The target is the addiction module antidote protein of the HigA family, from Pseudomonadota.

Target sequence, possibly one domain of the protein: MSREVALVHPGEILLKDWLEPLGISQYALANAIGVPRRRINEIVRGQRAISADTATRLGAFFDVDAQGWLALQAWGIG

Starting nanobody, numbered sequentially along the chain: QVQLQESGGGLVQAGGSLRLSCAASGSISSRNLVGWYRQAPGKQREFVAISGGIGIIYAGSVKGRFTISRDNAKNTVYLQMNSLEPEDTAVYYCNVYKNSVWYWGQGTQVTVSA

This is the structural model for those sequences.
């Protein structure tokens, strides 16, 4: 599948590629990484950008580079 | 590249405890996601617990009764199961996310009798 076909908001990737397949709720993720529940919900809905702090915490939990989350955001919106 | 082998399952009476182990043939770092899932016959595989580089998440049905832990020096993941109920009967699988690949074990049977 070519990346030229679709630009995907990072919140959609978090929801569809990580939370749903793993069976993890947004609330449980927020607790585990120490951020407000509302922040995760707004990111998933595309209503909030992923900050550097949030990207670092997501990267630490999922063993994914924080720069990867920030790059997805820049490509998807920008 | 990583092979996982679960052990510690068995038959136990309701209210009892079991400790599952998951031995990995390759190295596991503190950054790798490690988890436990379970599948009862005829049911979909169900999330039990996952430990990230930071933070731990449990399924609501096991929170307070089950504890995931790991010993990275021994490349082993554990699931301590207390206050077992017949509804916990399933094959339990461990998994590890490493180098963008999910590795799964073969499973260990846990049977909880009334």
């Amino acid at each position: 599948m070519s990346r030229e076909v679709a630009l995907v908001h990072p919140g959609e990737i978090l929801l569809k590629d990580w939370l749903e397949p793993l069976g993890i709720s947004q609330y449980a993720l927020a607790n585990a990484i120490g951020v407000p529940r509302r922040r995760i919900n707004e990111i998933v809905r595309g209503q909030r950008a992923i900050s550097a702090d949030t990207a670092t915490r997501l990267g630490a939990f999922f063993d994914v580079d924080a720069q990867g989350w920030l790059a997805l955001q820049a490509w998807g919106i920008g | 590249q990583v092979q996982l082998q679960e052990s510690g399952g068995g038959l136990v009476q309701a209210g009892g405890s079991l400790r599952l182990s998951c031995a990995a043939s390759g190295s596991i770092s503190s950054r790798n996601l490690v988890g436990w899932y379970r599948q009862a016959p005829g049911k979909q595989r169900e999330f039990v617990a996952i430990s990230g580089g930071i933070g731990i998440i449990y399924a609501g049905s096991v929170k307070g009764r089950f504890t995931i832990s790991r010993d990275n020096a021994k490349n082993t993941v554990y699931l301590q199961m207390n206050s077992l109920e017949p509804e916990d009967t399933a094959v339990y699988y461990c998994n590890v996310y490493k180098n963008s690949v999910w590795y799964w074990g073969q499973g260990t049977q846990v049977t909880v009798s009334a």

Every structure and effect described here is a prediction, and none comes from a binding measurement.

## Trial 1: G55K+Y97R

The binder's Gly55 grazes target Ala32 and Phe61, while its Tyr97 rests against target Trp18. What happens when G55K+Y97R puts a positive charge at both positions?

Predicted binding is greatly reduced, and the starting design remains the parent. The variant has no reliable bound structure, so there are no contacts to show which mutation is responsible.

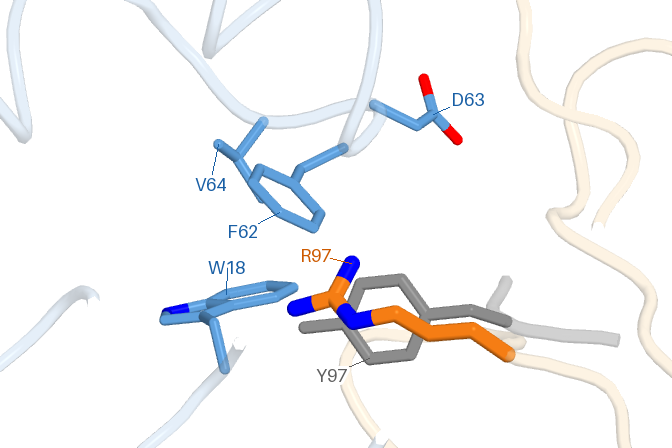
Y97R beside target Trp18, Phe62 and Asp63, with the old side chain gray, the new one orange and the target's residues blue. Here and below, any dashes link polar atoms that lie close in one sampled model; the text goes by what most predictions agree on, which may be fewer bonds.

## Trial 2: I50L+G52S

In the binder's CDR2 loop, Ile50 lies against target Leu22 and Ile24, and Gly52 just reaches target Ala60 and Phe61. How does I50L+G52S fare?

Predicted binding is improved, making this the new parent. Leu50 keeps Ile24 and trades Leu22 for Phe61, which Ser52 also contacts. Fuller packing around that aromatic ring seems to outweigh the losses nearby: binder Gly53 gives up its backbone hydrogen bonds to Ala60 and Phe61, and binder Ile54 loses touch with target Arg57.

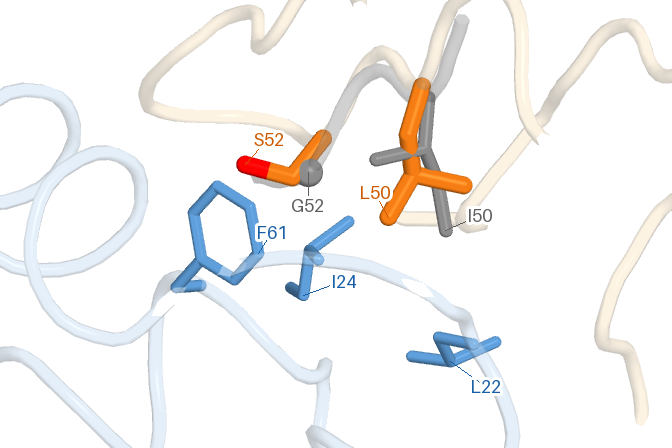
I50L+G52S with target Leu22, Ile24 and Phe61.

## Trial 3: N32T+Y97L

The parent's Asn32 only brushes target Asp63, and its Tyr97 meets target Trp18. What comes of N32T+Y97L?

The predicted effect is positive, and both mutations are carried forward. Thr32 stays at the fringe of Asp63, and Leu97 takes over the contact with Trp18. Leucine may fit the tryptophan more comfortably, but the partners are unchanged and do not explain the gain.

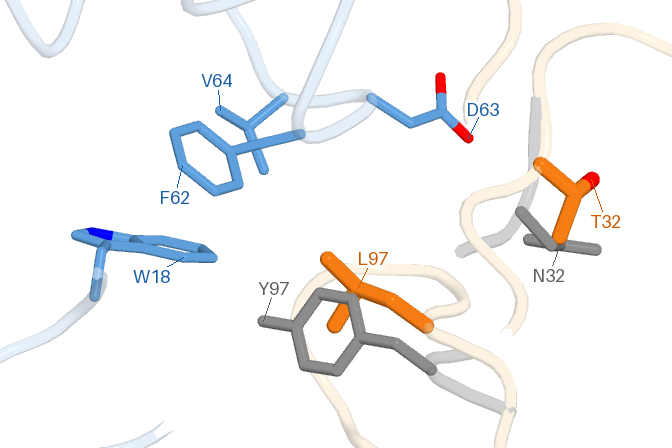
N32T+Y97L near target Trp18, Phe62 and Asp63.

## Trial 4: L50M+G53W

Binder Leu50 sits against target Ile24, and binder Gly53 skims target Ala60. How does the interface respond to L50M+G53W, which brings in a flexible chain and a large ring?

The predicted effect is strongly negative, with no dependable placement of the binder, so the parent stays. Tryptophan may be too bulky and rigid for a spot that held glycine, although methionine could contribute too.

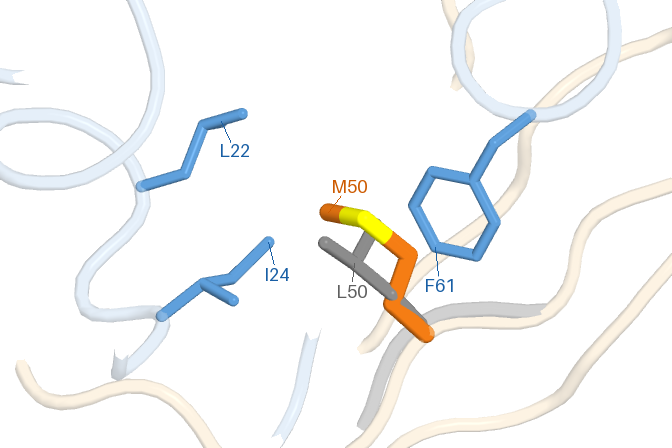
L50M beside target Leu22, Ile24 and Phe61.

## Trial 5: S52G+I54F

The binder's Ser52 contacts target Phe61, and its Ile54 nestles among target Ile33, Ala60 and Phe61. What if S52G+I54F removes the first side chain and makes the second aromatic?

Predicted binding is sharply reduced, and no convincing complex emerges. Glycine at 52 was compatible with a bound structure in the starting design, so suspicion falls on Phe54, whose ring may not fit where isoleucine does.

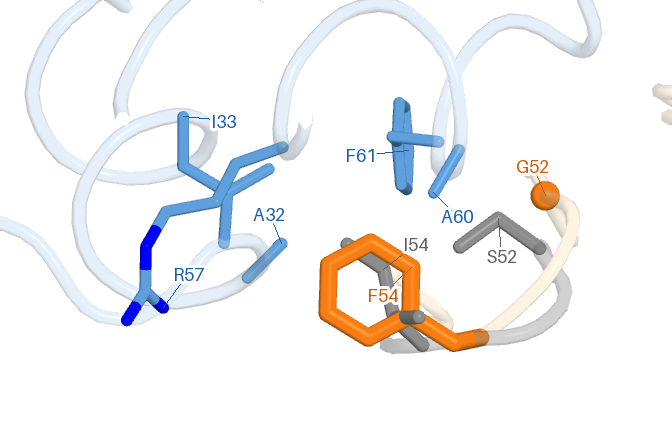
S52G+I54F with target Ile33, Arg57, Ala60 and Phe61.

## Trial 6: I54S+I57L

Binder Ile54 covers target Ile33, Ala60 and Phe61, while binder Ile57 spans target Ile24, Ala28, Ala32 and Phe61. Where does I54S+I57L take the design?

It has a large negative predicted effect and leaves the binding arrangement uncertain. Small, polar serine probably cannot cover the same hydrophobic surface, and leucine's different branching may also matter.

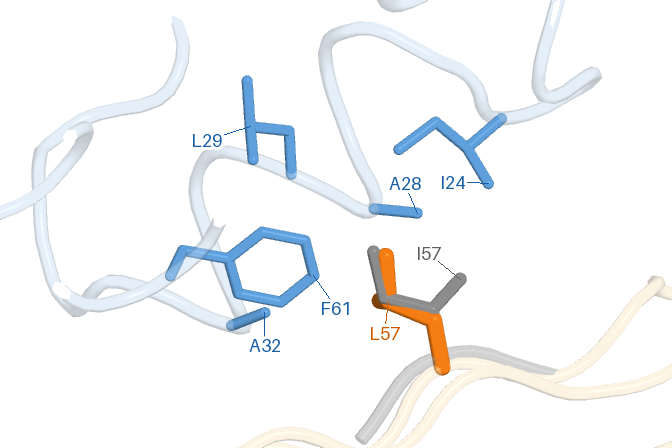
I57L laid onto the parent's pose, near target Ile24, Ala28, Ala32 and Phe61.

## Trial 7: R31Y+L33K

In the binder's CDR1 loop, Arg31 forms a salt bridge with target Asp63, and Leu33 leans on target Phe61 and Phe62. What does R31Y+L33K do by moving the positive charge along the loop?

Predicted binding is reduced by a wide margin, and the variant cannot be placed with confidence. Either change could be costly: tyrosine cannot form a salt bridge, and lysine brings a charge to a hydrophobic spot.

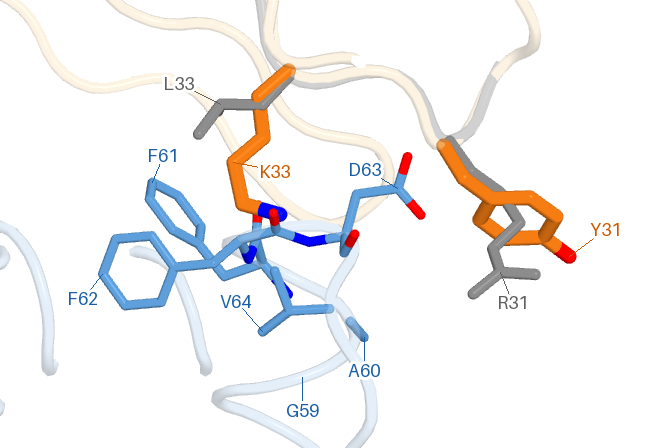
R31Y+L33K overlaid on the parent's pose, with target Phe61, Phe62 and Asp63.

## Trial 8: S52K+I54T

Binder Ser52 and Ile54 share target Phe61, and Ile54 also reaches target Ile33 and Ala60. How does this patch take to S52K+I54T?

The predicted effect is heavily negative, and there is no trustworthy structure to inspect. Threonine is branched like isoleucine but offers less hydrophobic surface, while lysine may be hard to accommodate beside Phe61.

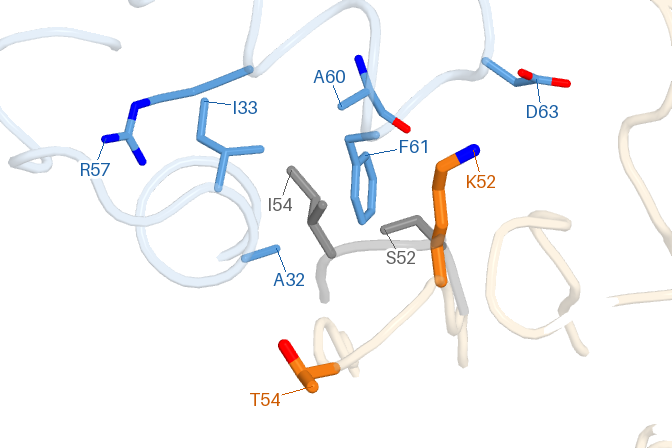
S52K+I54T near target Ile33, Arg57, Ala60 and Phe61.

## Trial 9: R31I+T32N

Target Asp63 pairs with the charge of binder Arg31 and lightly touches binder Thr32. What follows from R31I+T32N, which replaces the arginine and restores the original asparagine?

Predicted binding is much reduced. Asn32 contacts Asp63 and hydrogen bonds to the backbone of target Ala60 and Phe61, but Ile31 finds no lasting partner. The new bonds apparently cannot make up for the missing salt bridge.

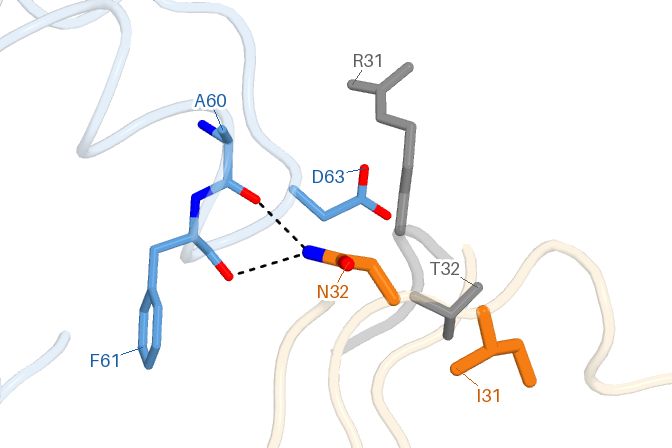
R31I+T32N with target Ala60, Phe61 and Asp63.

## Trial 10: R31I+L97V

The parent still has Arg31 bridging to target Asp63 and Leu97 against target Trp18. How does R31I+L97V compare with it?

The predicted effect is negative. Ile31 touches Asp63 this time, and Val97 keeps Trp18. Elsewhere, binder Trp102 gains target Pro21, while binder Leu33 loses target Phe61. A likely reading is that nonpolar contact with aspartate is a poor substitute for a charge pair, though the shorter valine may share the blame.

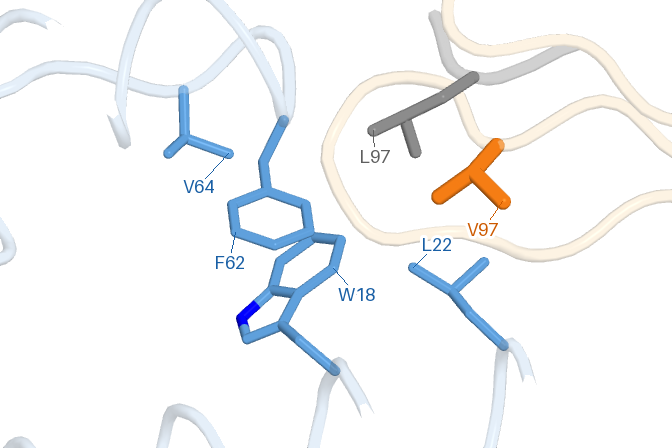
L97V among target Trp18, Leu22, Phe62 and Val64.

## Trial 11: L33W+I57Y

Binder Leu33 meets target Phe61 and Phe62, and binder Ile57 lies across target Ile24, Ala28, Ala32 and Phe61. What happens when L33W+I57Y makes both aromatic?

Predicted binding is severely reduced, with no credible bound arrangement. Both positions already touch the target, so larger rings may simply crowd it.

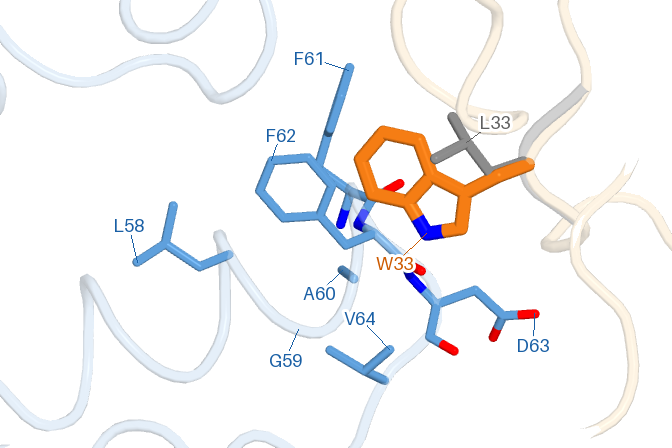
L33W laid onto the parent's pose, beside target Phe61, Phe62 and Asp63.

## Trial 12: G53S+L97K

The binder's Gly53 makes only glancing contact with target Ala60, and its Leu97 rests on target Trp18. What is the effect of the two polar side chains in G53S+L97K?

Predicted binding is improved, and this variant becomes the parent. Ser53 hydrogen bonds to the backbone of Ala60. Lys97 keeps Trp18 and adds hydrogen bonds to the backbone of target Phe62 and Asp63, although binder Leu33 loses target Phe61.

Lysine plausibly suits this site because its hydrocarbon stem can lie along the tryptophan while its amino group reaches backbone oxygens. Both mutations add bonds, so neither can take sole credit.

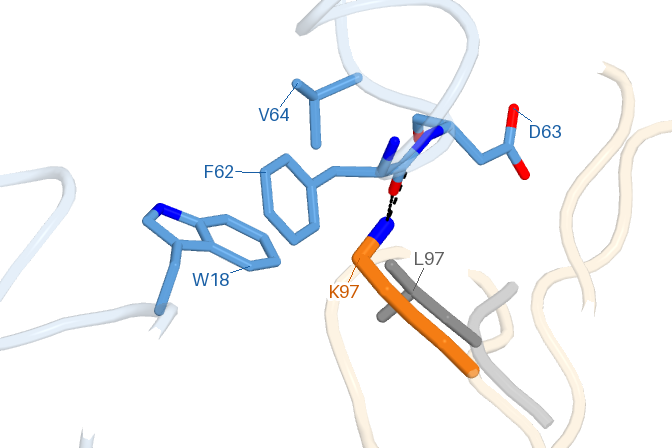
L97K with target Trp18, Phe62, Asp63 and Val64.

## Trial 13: R31Y+K97R

Binder Arg31 holds the salt bridge to target Asp63, while binder Lys97 touches target Trp18 and bonds to the backbone of Phe62 and Asp63. How does R31Y+K97R turn out?

The predicted effect is strongly negative. Tyr31 hardly reaches Asp63, Arg97 retains Trp18 without the backbone bonds, and binder Ile54 loses a contact it had regained with target Arg57. Giving up both polar anchors around Asp63 probably explains the size of the drop.

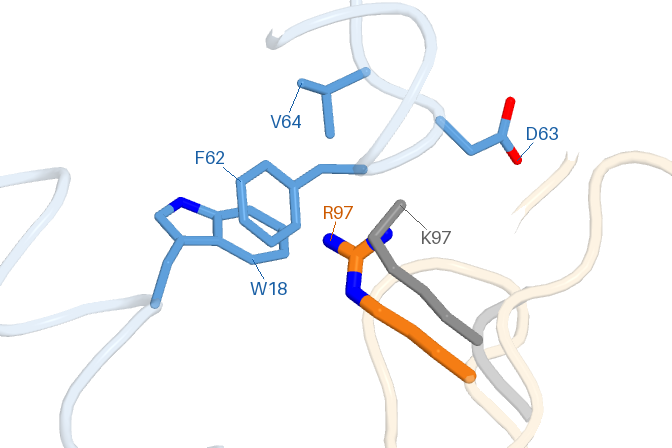
K97R near target Trp18, Phe62 and Asp63.

## Trial 14: R31K+K97Y

The parent's Arg31 pairs with target Asp63, and its Lys97 links target Trp18 with the backbone of Phe62 and Asp63. What about R31K+K97Y, which keeps a positive charge at 31 and returns tyrosine to 97?

Predicted binding is greatly reduced. Lys31 merely grazes Asp63, and Tyr97 contacts Trp18 with no backbone bonds. Charge alone may be insufficient at 31, where arginine offers more reach and a forked tip, but the change at 97 prevents a clean comparison.

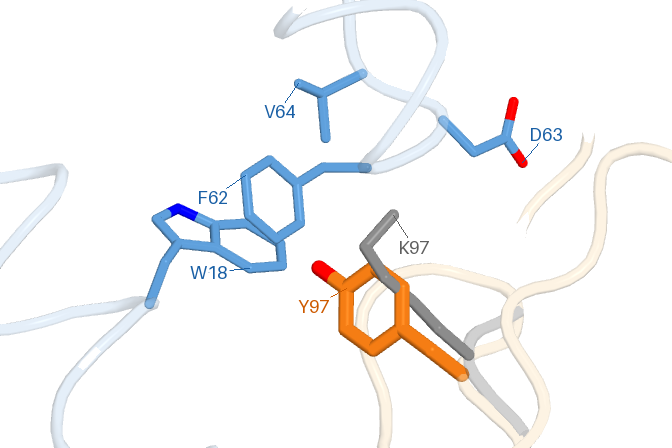
K97Y beside target Trp18, Phe62 and Asp63.

## Trial 15: L50I+K97R

Binder Leu50 contacts target Ile24 and Phe61, and binder Lys97 engages target Trp18 and the backbone of Phe62 and Asp63. What do the conservative swaps L50I+K97R bring?

Their predicted effect is negative. Ile50 holds only Ile24, while Arg97 keeps Trp18 and the bond to Asp63 but lacks the one to Phe62. Binder Leu33 recovers Phe61, apparently without offsetting these losses. Side-chain shape seems to matter even when the chemistry is preserved.

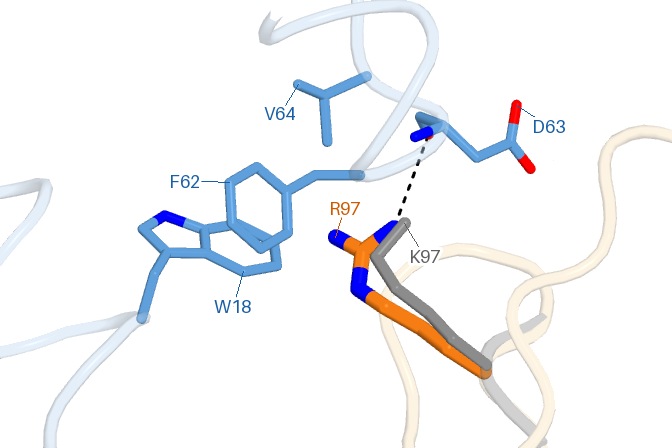
K97R with target Trp18, Phe62, Asp63 and Val64.

## Trial 16: L50I+S53R

The binder's Leu50 lies between target Ile24 and Phe61, and its Ser53 hydrogen bonds to the backbone of target Ala60. How does L50I+S53R fare?

Predicted binding is reduced, so the parent is kept. Ile50 again touches Ile24 but misses Phe61, and Arg53 only skims Ala60. The lost packing and the lost hydrogen bond could each contribute.

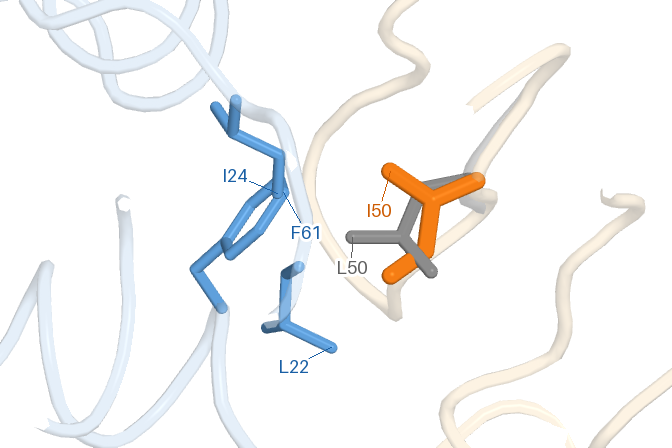
L50I beside target Leu22, Ile24 and Phe61.

## What the predictions favor

The best design is the one from trial 12, which carries N32T+I50L+G52S+G53S+Y97K relative to the start. Its predicted binding is greatly improved over the starting nanobody, and its modelled interface is moderately confident.

Final sequence: QVQLQESGGGLVQAGGSLRLSCAASGSISSRTLVGWYRQAPGKQREFVALSSSIGIIYAGSVKGRFTISRDNAKNTVYLQMNSLEPEDTAVYYCNVKKNSVWYWGQGTQVTVSA

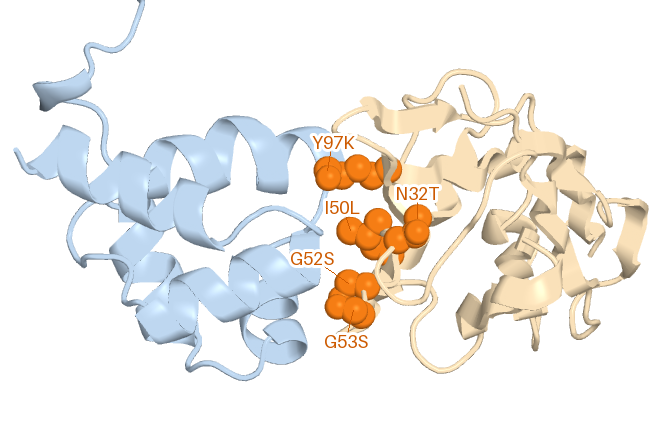
The final complex, with the target pale blue, the binder pale orange and side chains that differ from the start as orange spheres.

The predictions favor medium-sized aliphatic side chains over the target's hydrophobic patch. Binder Leu50, Ile54 and Ile57 surround target Phe61, with Leu33 on neighboring target Phe62. Serines at binder positions 52 and 53 add contact with Phe61 and a bond to the backbone of target Ala60. Binder Tyr37 and Trp102 cover target Leu22, and binder Phe47 covers target Gly23 and Ile24, though no trial tests these aromatics.

Around target Asp63, the favored binder residues are arginine at 31, for the salt bridge, and lysine at 97, which reaches the target backbone while lying against target Trp18.

Because the mutations come in pairs, the cautions about single positions are inferences. The predictions argue against replacing binder Arg31, putting large rings at 33, 53, 54 or 57, placing positive charges at 33, 52 or 53, and trading Ile54 for a small polar residue.